# Mutating a nanobody against RmoA

The target is the bacterial protein RmoA: MAETVYQARRRFYLLRFRRSRNPDTLEKMYESMRDRGQVPPEDTAAFEAAADHRRAELASGRIWDKIPPHVWQYVK

The starting binder is a nanobody (VHH): QLQLVESGGGLVQAGGSLRLSCTASGSIFSMGWFRQGPGKEREFVAVILIGVGLTYYVDSVKGRFTISRDNAKNTLYLQMNSLKSEDTAVYYCAAISRSSSTYMYWGKGTRVTVSS

The site on RmoA is mostly helical. It includes a stretch near the N-terminus (Ala2, Glu3, Tyr6, Gln7 and Arg10) and a stretch from Pro41 to Asp52, where small side chains lie among acidic ones. The target's Arg34 and Trp72 also form part of the surface.

All structures and outcomes here are computed rather than measured, so every verdict on binding is a prediction. Each mutant is made from, and compared with, the best design so far, called the template. Numbering is sequential along each chain and follows no antibody scheme.

## Leu49 to Phe

For the Leu49 to Phe mutant, the predicted strength of binding shrinks. A flat aromatic ring replaces a branched aliphatic side chain on the binder. Neither the starting design nor the mutant can be placed reliably on RmoA, so no contact explains the decline.

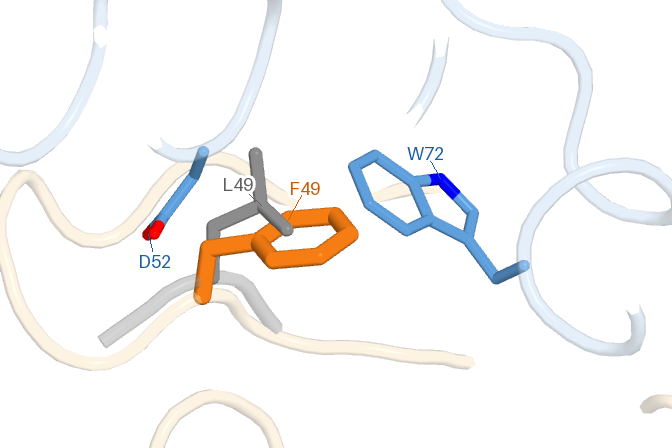
Leu49 to Phe, with the template laid onto the mutant's pose, showing the old side chain in gray, the new one in orange, and target residues Asp52 and Trp72 in blue. Dashes in these pictures mark polar contacts in a single prediction; the text follows the consensus of the predictions, so the two can differ.

## Leu49 to Trp

The Leu49 to Trp mutant's engagement with the target is predicted to fade. Its placement is also uncertain. Both aromatic replacements fare worse than leucine, which suggests that this binder position has little use for extra bulk.

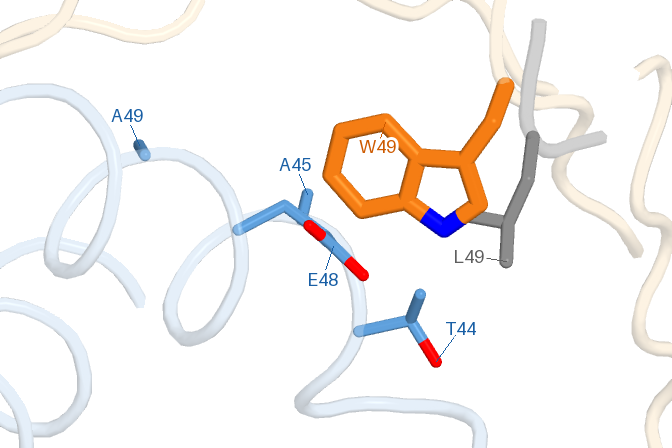
Leu49 to Trp, with target residues Thr44, Ala45, Glu48 and Ala49.

## Arg98 to Ala

With Arg98 to Ala, the nanobody ranks below the template in predicted binding. The mutation removes a positive charge and most of a long side chain. That could matter against an acidic site, but neither design has a dependable pose in which to check.

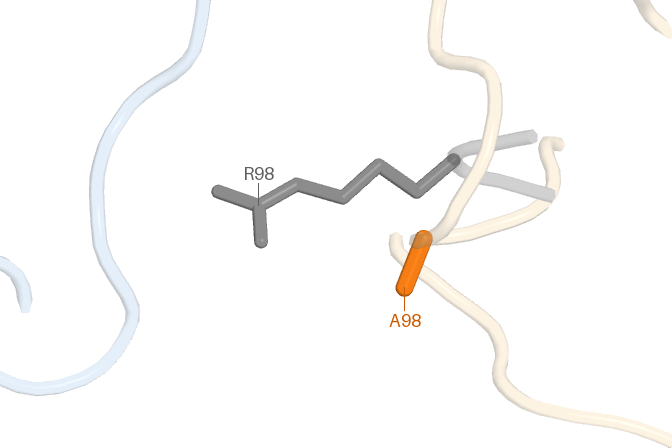
Arg98 to Ala, with the template laid onto the mutant's pose and no target residue close enough to draw.

## Tyr56 to Gly

For the Tyr56 to Gly mutant, the modelled strength of binding drops. Glycine removes the binder's side chain altogether and gives the backbone more freedom. The binding mode remains unresolved, leaving the cause open.

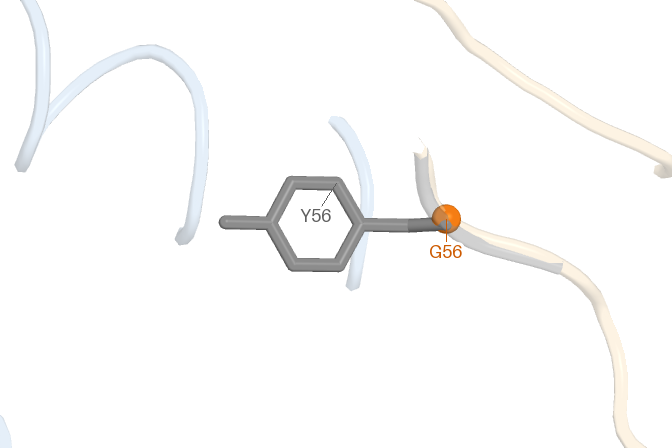
Tyr56 to Gly, with the template laid onto the mutant's pose and no target residue within drawing range.

## Arg98 to Trp

The Arg98 to Trp mutant's engagement with RmoA is expected to weaken, again without a trustworthy pose. Neither a small nor a large neutral residue stands in for the binder's arginine, so its charge or flexible reach may be what counts.

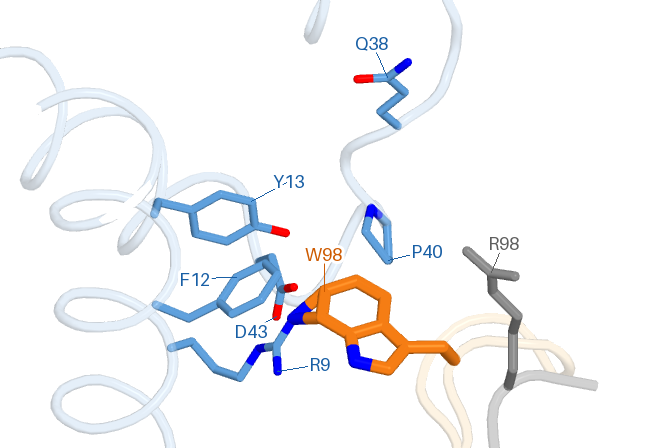
Arg98 to Trp, with the template laid onto the mutant's pose, near target residues including Arg9, Phe12, Tyr13 and Asp43.

## Ser101 to Gly

With Ser101 to Gly, the binder is predicted to fall below the template. It gives up a hydroxyl group and probably gains loop flexibility, but the placement is too uncertain to tell which matters. The starting design remains the template.

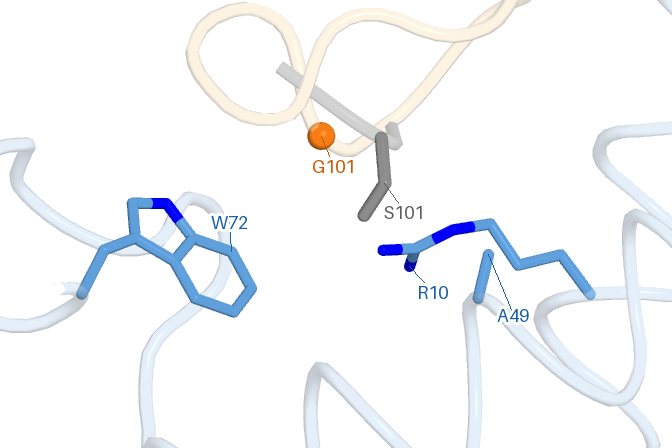
Ser101 to Gly, with target residues Arg10, Ala49 and Trp72.

## Tyr56 to Asn

For the Tyr56 to Asn mutant, the predicted strength of binding grows sharply. With tyrosine the nanobody has no settled position on RmoA, whereas with asparagine it adopts a well-defined one. The binder's Asn56 rests against the target's Pro41 and forms a hydrogen bond with Thr44.

A short polar side chain seems to suit this spot: tyrosine may be too large, while glycine has no side chain to offer Thr44. Asn56 is carried forward in the new template.

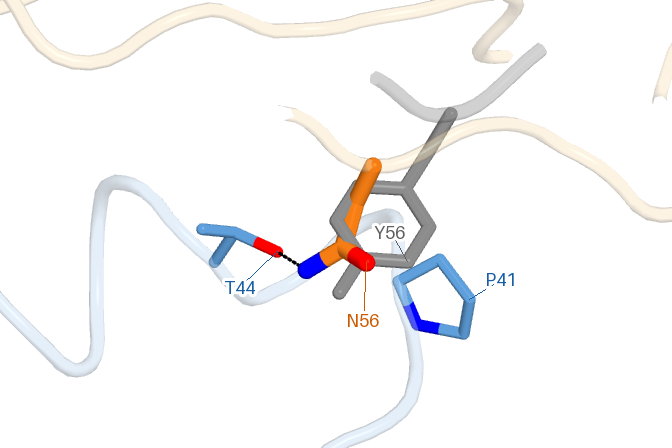
Tyr56 to Asn, with target residues Pro41 and Thr44.

## Tyr103 to Asp

The Tyr103 to Asp mutant's modelled engagement with the target fades steeply. In the template, the binder's Tyr103 only grazes the target's Tyr6 and Gln7, yet with aspartate the whole pose becomes unreliable. Such light contacts do not account for so large a loss.

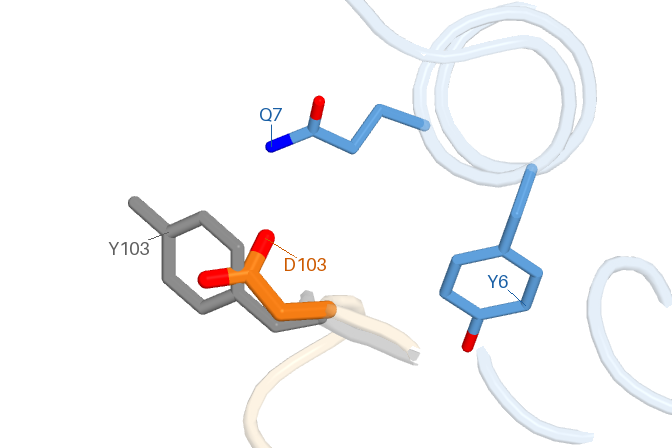
Tyr103 to Asp, laid onto the template's pose, with target residues Tyr6 and Gln7.

## Tyr103 to Ser

With Tyr103 to Ser, the nanobody ranks far below the template in predicted binding. The defined pose, in which tyrosine brushes the target's Tyr6 and Gln7, is lost again. Serine is neutral, so negative charge cannot be the common cause.

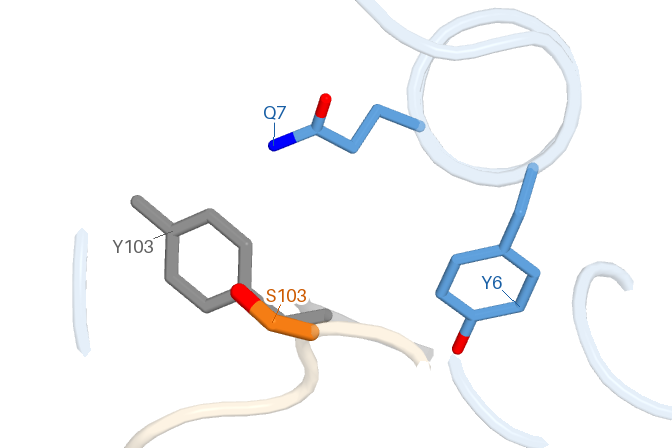
Tyr103 to Ser, laid onto the template's pose, with target residues Tyr6 and Gln7.

## Tyr103 to Leu

For the Tyr103 to Leu mutant, the computed strength of binding shrinks greatly. Leucine keeps some hydrophobic bulk where tyrosine skims the target, but it too leaves the binder without a clear placement. Hydrophobicity alone appears insufficient, and the template keeps Tyr103.

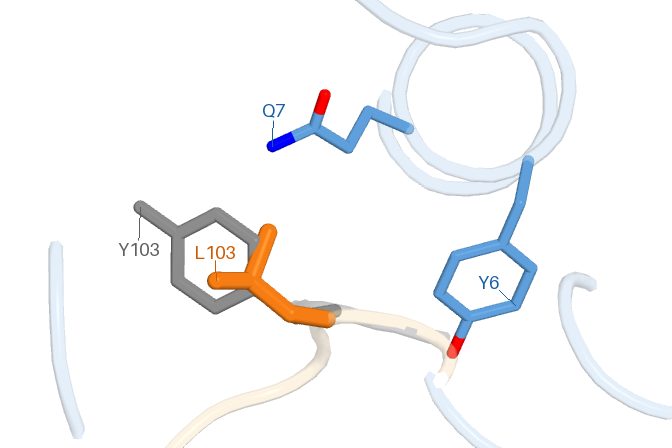
Tyr103 to Leu, laid onto the template's pose, with target residues Tyr6 and Gln7.

## Leu54 to Arg

The Leu54 to Arg mutant's engagement with the target is predicted to intensify. The binder's Leu54 hardly reaches the target's Thr44 and Glu48, whereas arginine forms a salt bridge with Glu48. The binder's Leu49 also gains contact with Thr44.

The new charge lies close to the target's Arg34, a possible source of repulsion, but the gains apparently outweigh that cost. Arg54 joins Asn56 in the template.

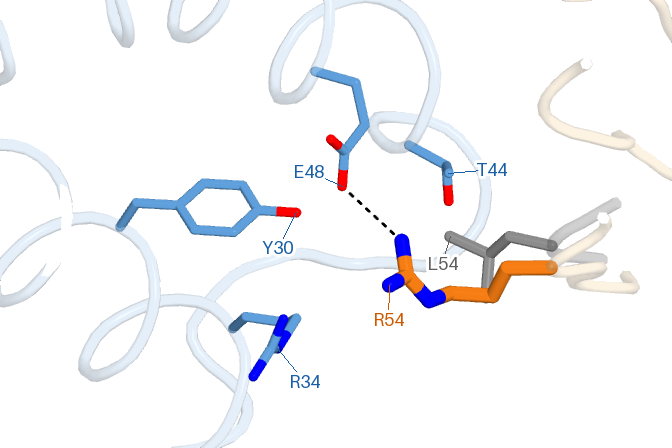
Leu54 to Arg, with target residues Tyr30, Arg34, Thr44 and Glu48.

## Ser101 to Trp

With Ser101 to Trp, the binder is expected to rank below the template. Its Ser101 makes backbone hydrogen bonds with the target's Tyr6 and Arg10, plus a side-chain hydrogen bond to Arg10. Tryptophan keeps the bond to Tyr6 but trades those to Arg10 for packing against the target's Ala49, Asp52 and Trp72.

Other binder residues already use that patch. Phe29 now loses contact with Asp52, and Arg98 loses both its salt bridge to Asp52 and its contact with Trp72. The large ring seems to displace useful neighbours.

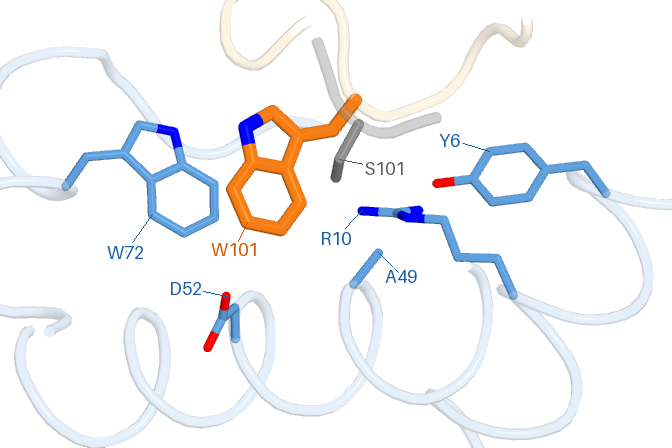
Ser101 to Trp, with target residues Tyr6, Arg10, Ala49, Asp52 and Trp72.

## Ile28 to Pro

For the Ile28 to Pro mutant, the predicted strength of binding grows. Neither residue makes lasting contact with RmoA, and the gains appear elsewhere: the binder's Phe34 and Arg42 meet the target's Ala2, and its Tyr103 settles against the target's Glu3.

Proline restricts the backbone and may hold the first binding loop in a shape that seats the nanobody better, although the contacts do not establish this. Pro28 is carried forward with Arg54 and Asn56.

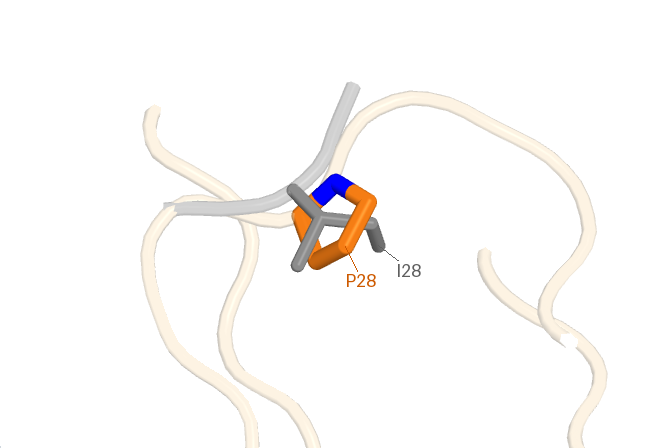
Ile28 to Pro, with no target residue near enough to show.

## Tyr103 to Lys

The Tyr103 to Lys mutant's computed engagement with RmoA falls off sharply. The binder's Tyr103 now lies against the target's Glu3, so a positive charge might look like a natural partner. Instead the pose becomes uncertain, showing that a nearby acid does not guarantee a useful salt bridge.

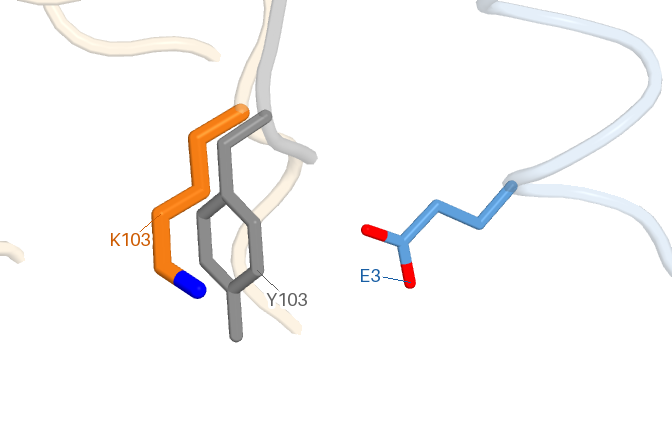
Tyr103 to Lys, laid onto the template's pose, with target residue Glu3.

## Ser101 to Phe

With Ser101 to Phe, the nanobody sits below the template in predicted binding. Like tryptophan, phenylalanine keeps the backbone bond to the target's Tyr6 and presses against Ala49, Asp52 and Trp72, but forfeits serine's hydrogen bonds to Arg10.

The binder's Phe29, Arg42 and Thr102 also lose contact with the target's Asp52, Ala2 and Arg10, respectively. With either ring, the added packing appears to be worth less than the interactions it replaces.

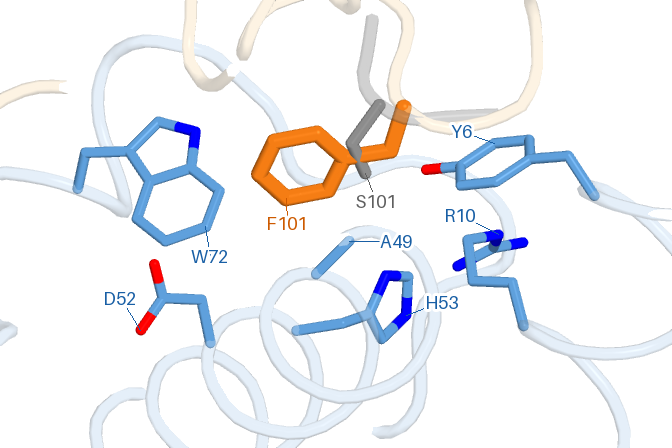
Ser101 to Phe, with target residues Tyr6, Arg10, Ala49, Asp52, His53 and Trp72.

## Tyr103 to Ala

For the Tyr103 to Ala mutant, the predicted strength of binding persists at about the template's level. Tyrosine's packing against the target's Glu3 gives way to faint contact with Glu3 and Tyr6. Meanwhile the binder's Met104 gains packing and a backbone hydrogen bond with Glu3, which may compensate.

The aromatic ring is therefore dispensable in this template. The contacts do not explain why alanine is tolerated when the other replacements are not, and aspartate, serine and leucine were tested before Arg54 and Pro28 were present. With no clear gain, the template keeps Tyr103.

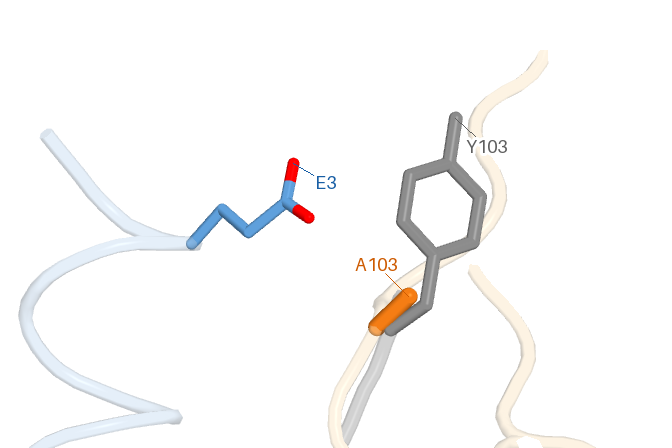
Tyr103 to Ala, with target residue Glu3.

## The best design and what RmoA favors

The best design combines Ile28 to Pro, Leu54 to Arg and Tyr56 to Asn. It has a confidently modelled interface and ranks far above the start in predicted binding.

Its sequence is: QLQLVESGGGLVQAGGSLRLSCTASGSPFSMGWFRQGPGKEREFVAVILIGVGRTNYVDSVKGRFTISRDNAKNTLYLQMNSLKSEDTAVYYCAAISRSSSTYMYWGKGTRVTVSS

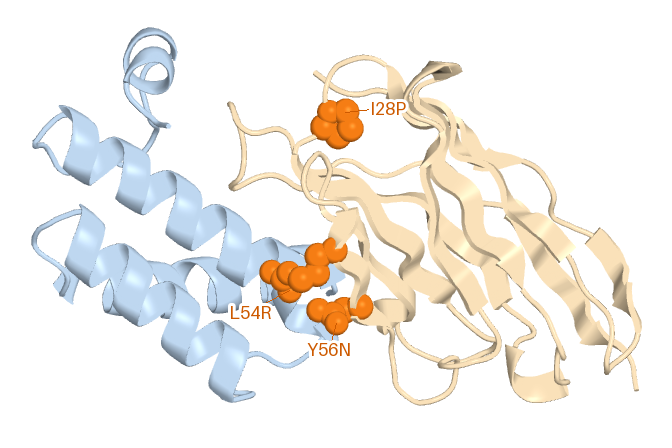
The whole complex, with RmoA in pale blue, the nanobody in pale orange, and the side chains of Pro28, Arg54 and Asn56 as orange spheres.

Along the target's stretch from Pro41 to Asp52, the predictions favor a compact hydrogen-bonding residue at binder position 56, facing Pro41 and Thr44. They also favor long, positive side chains at binder positions 54 and 98, paired with Glu48 and Asp52. The binder's Phe29, Phe44, Val47 and Leu49 supply the surrounding hydrophobic packing, though of these only Leu49 was varied.

Near the target's N-terminus, they favor a small polar residue at binder position 101, where serine bonds to Tyr6 and Arg10, and tyrosine or alanine at 103, beside Glu3. In the model, the binder's Thr102 bonds to Gln7, its Ile96 and Met104 cover Tyr6, and its Phe34, Arg42 and Trp106 gather around Ala2. Proline at binder position 28 seems to help indirectly.

The predictions disfavor aromatic rings at binder positions 49, 56 and 101, glycine at 56 or 101, alanine or tryptophan in place of Arg98, and aspartate, serine, leucine or lysine at 103.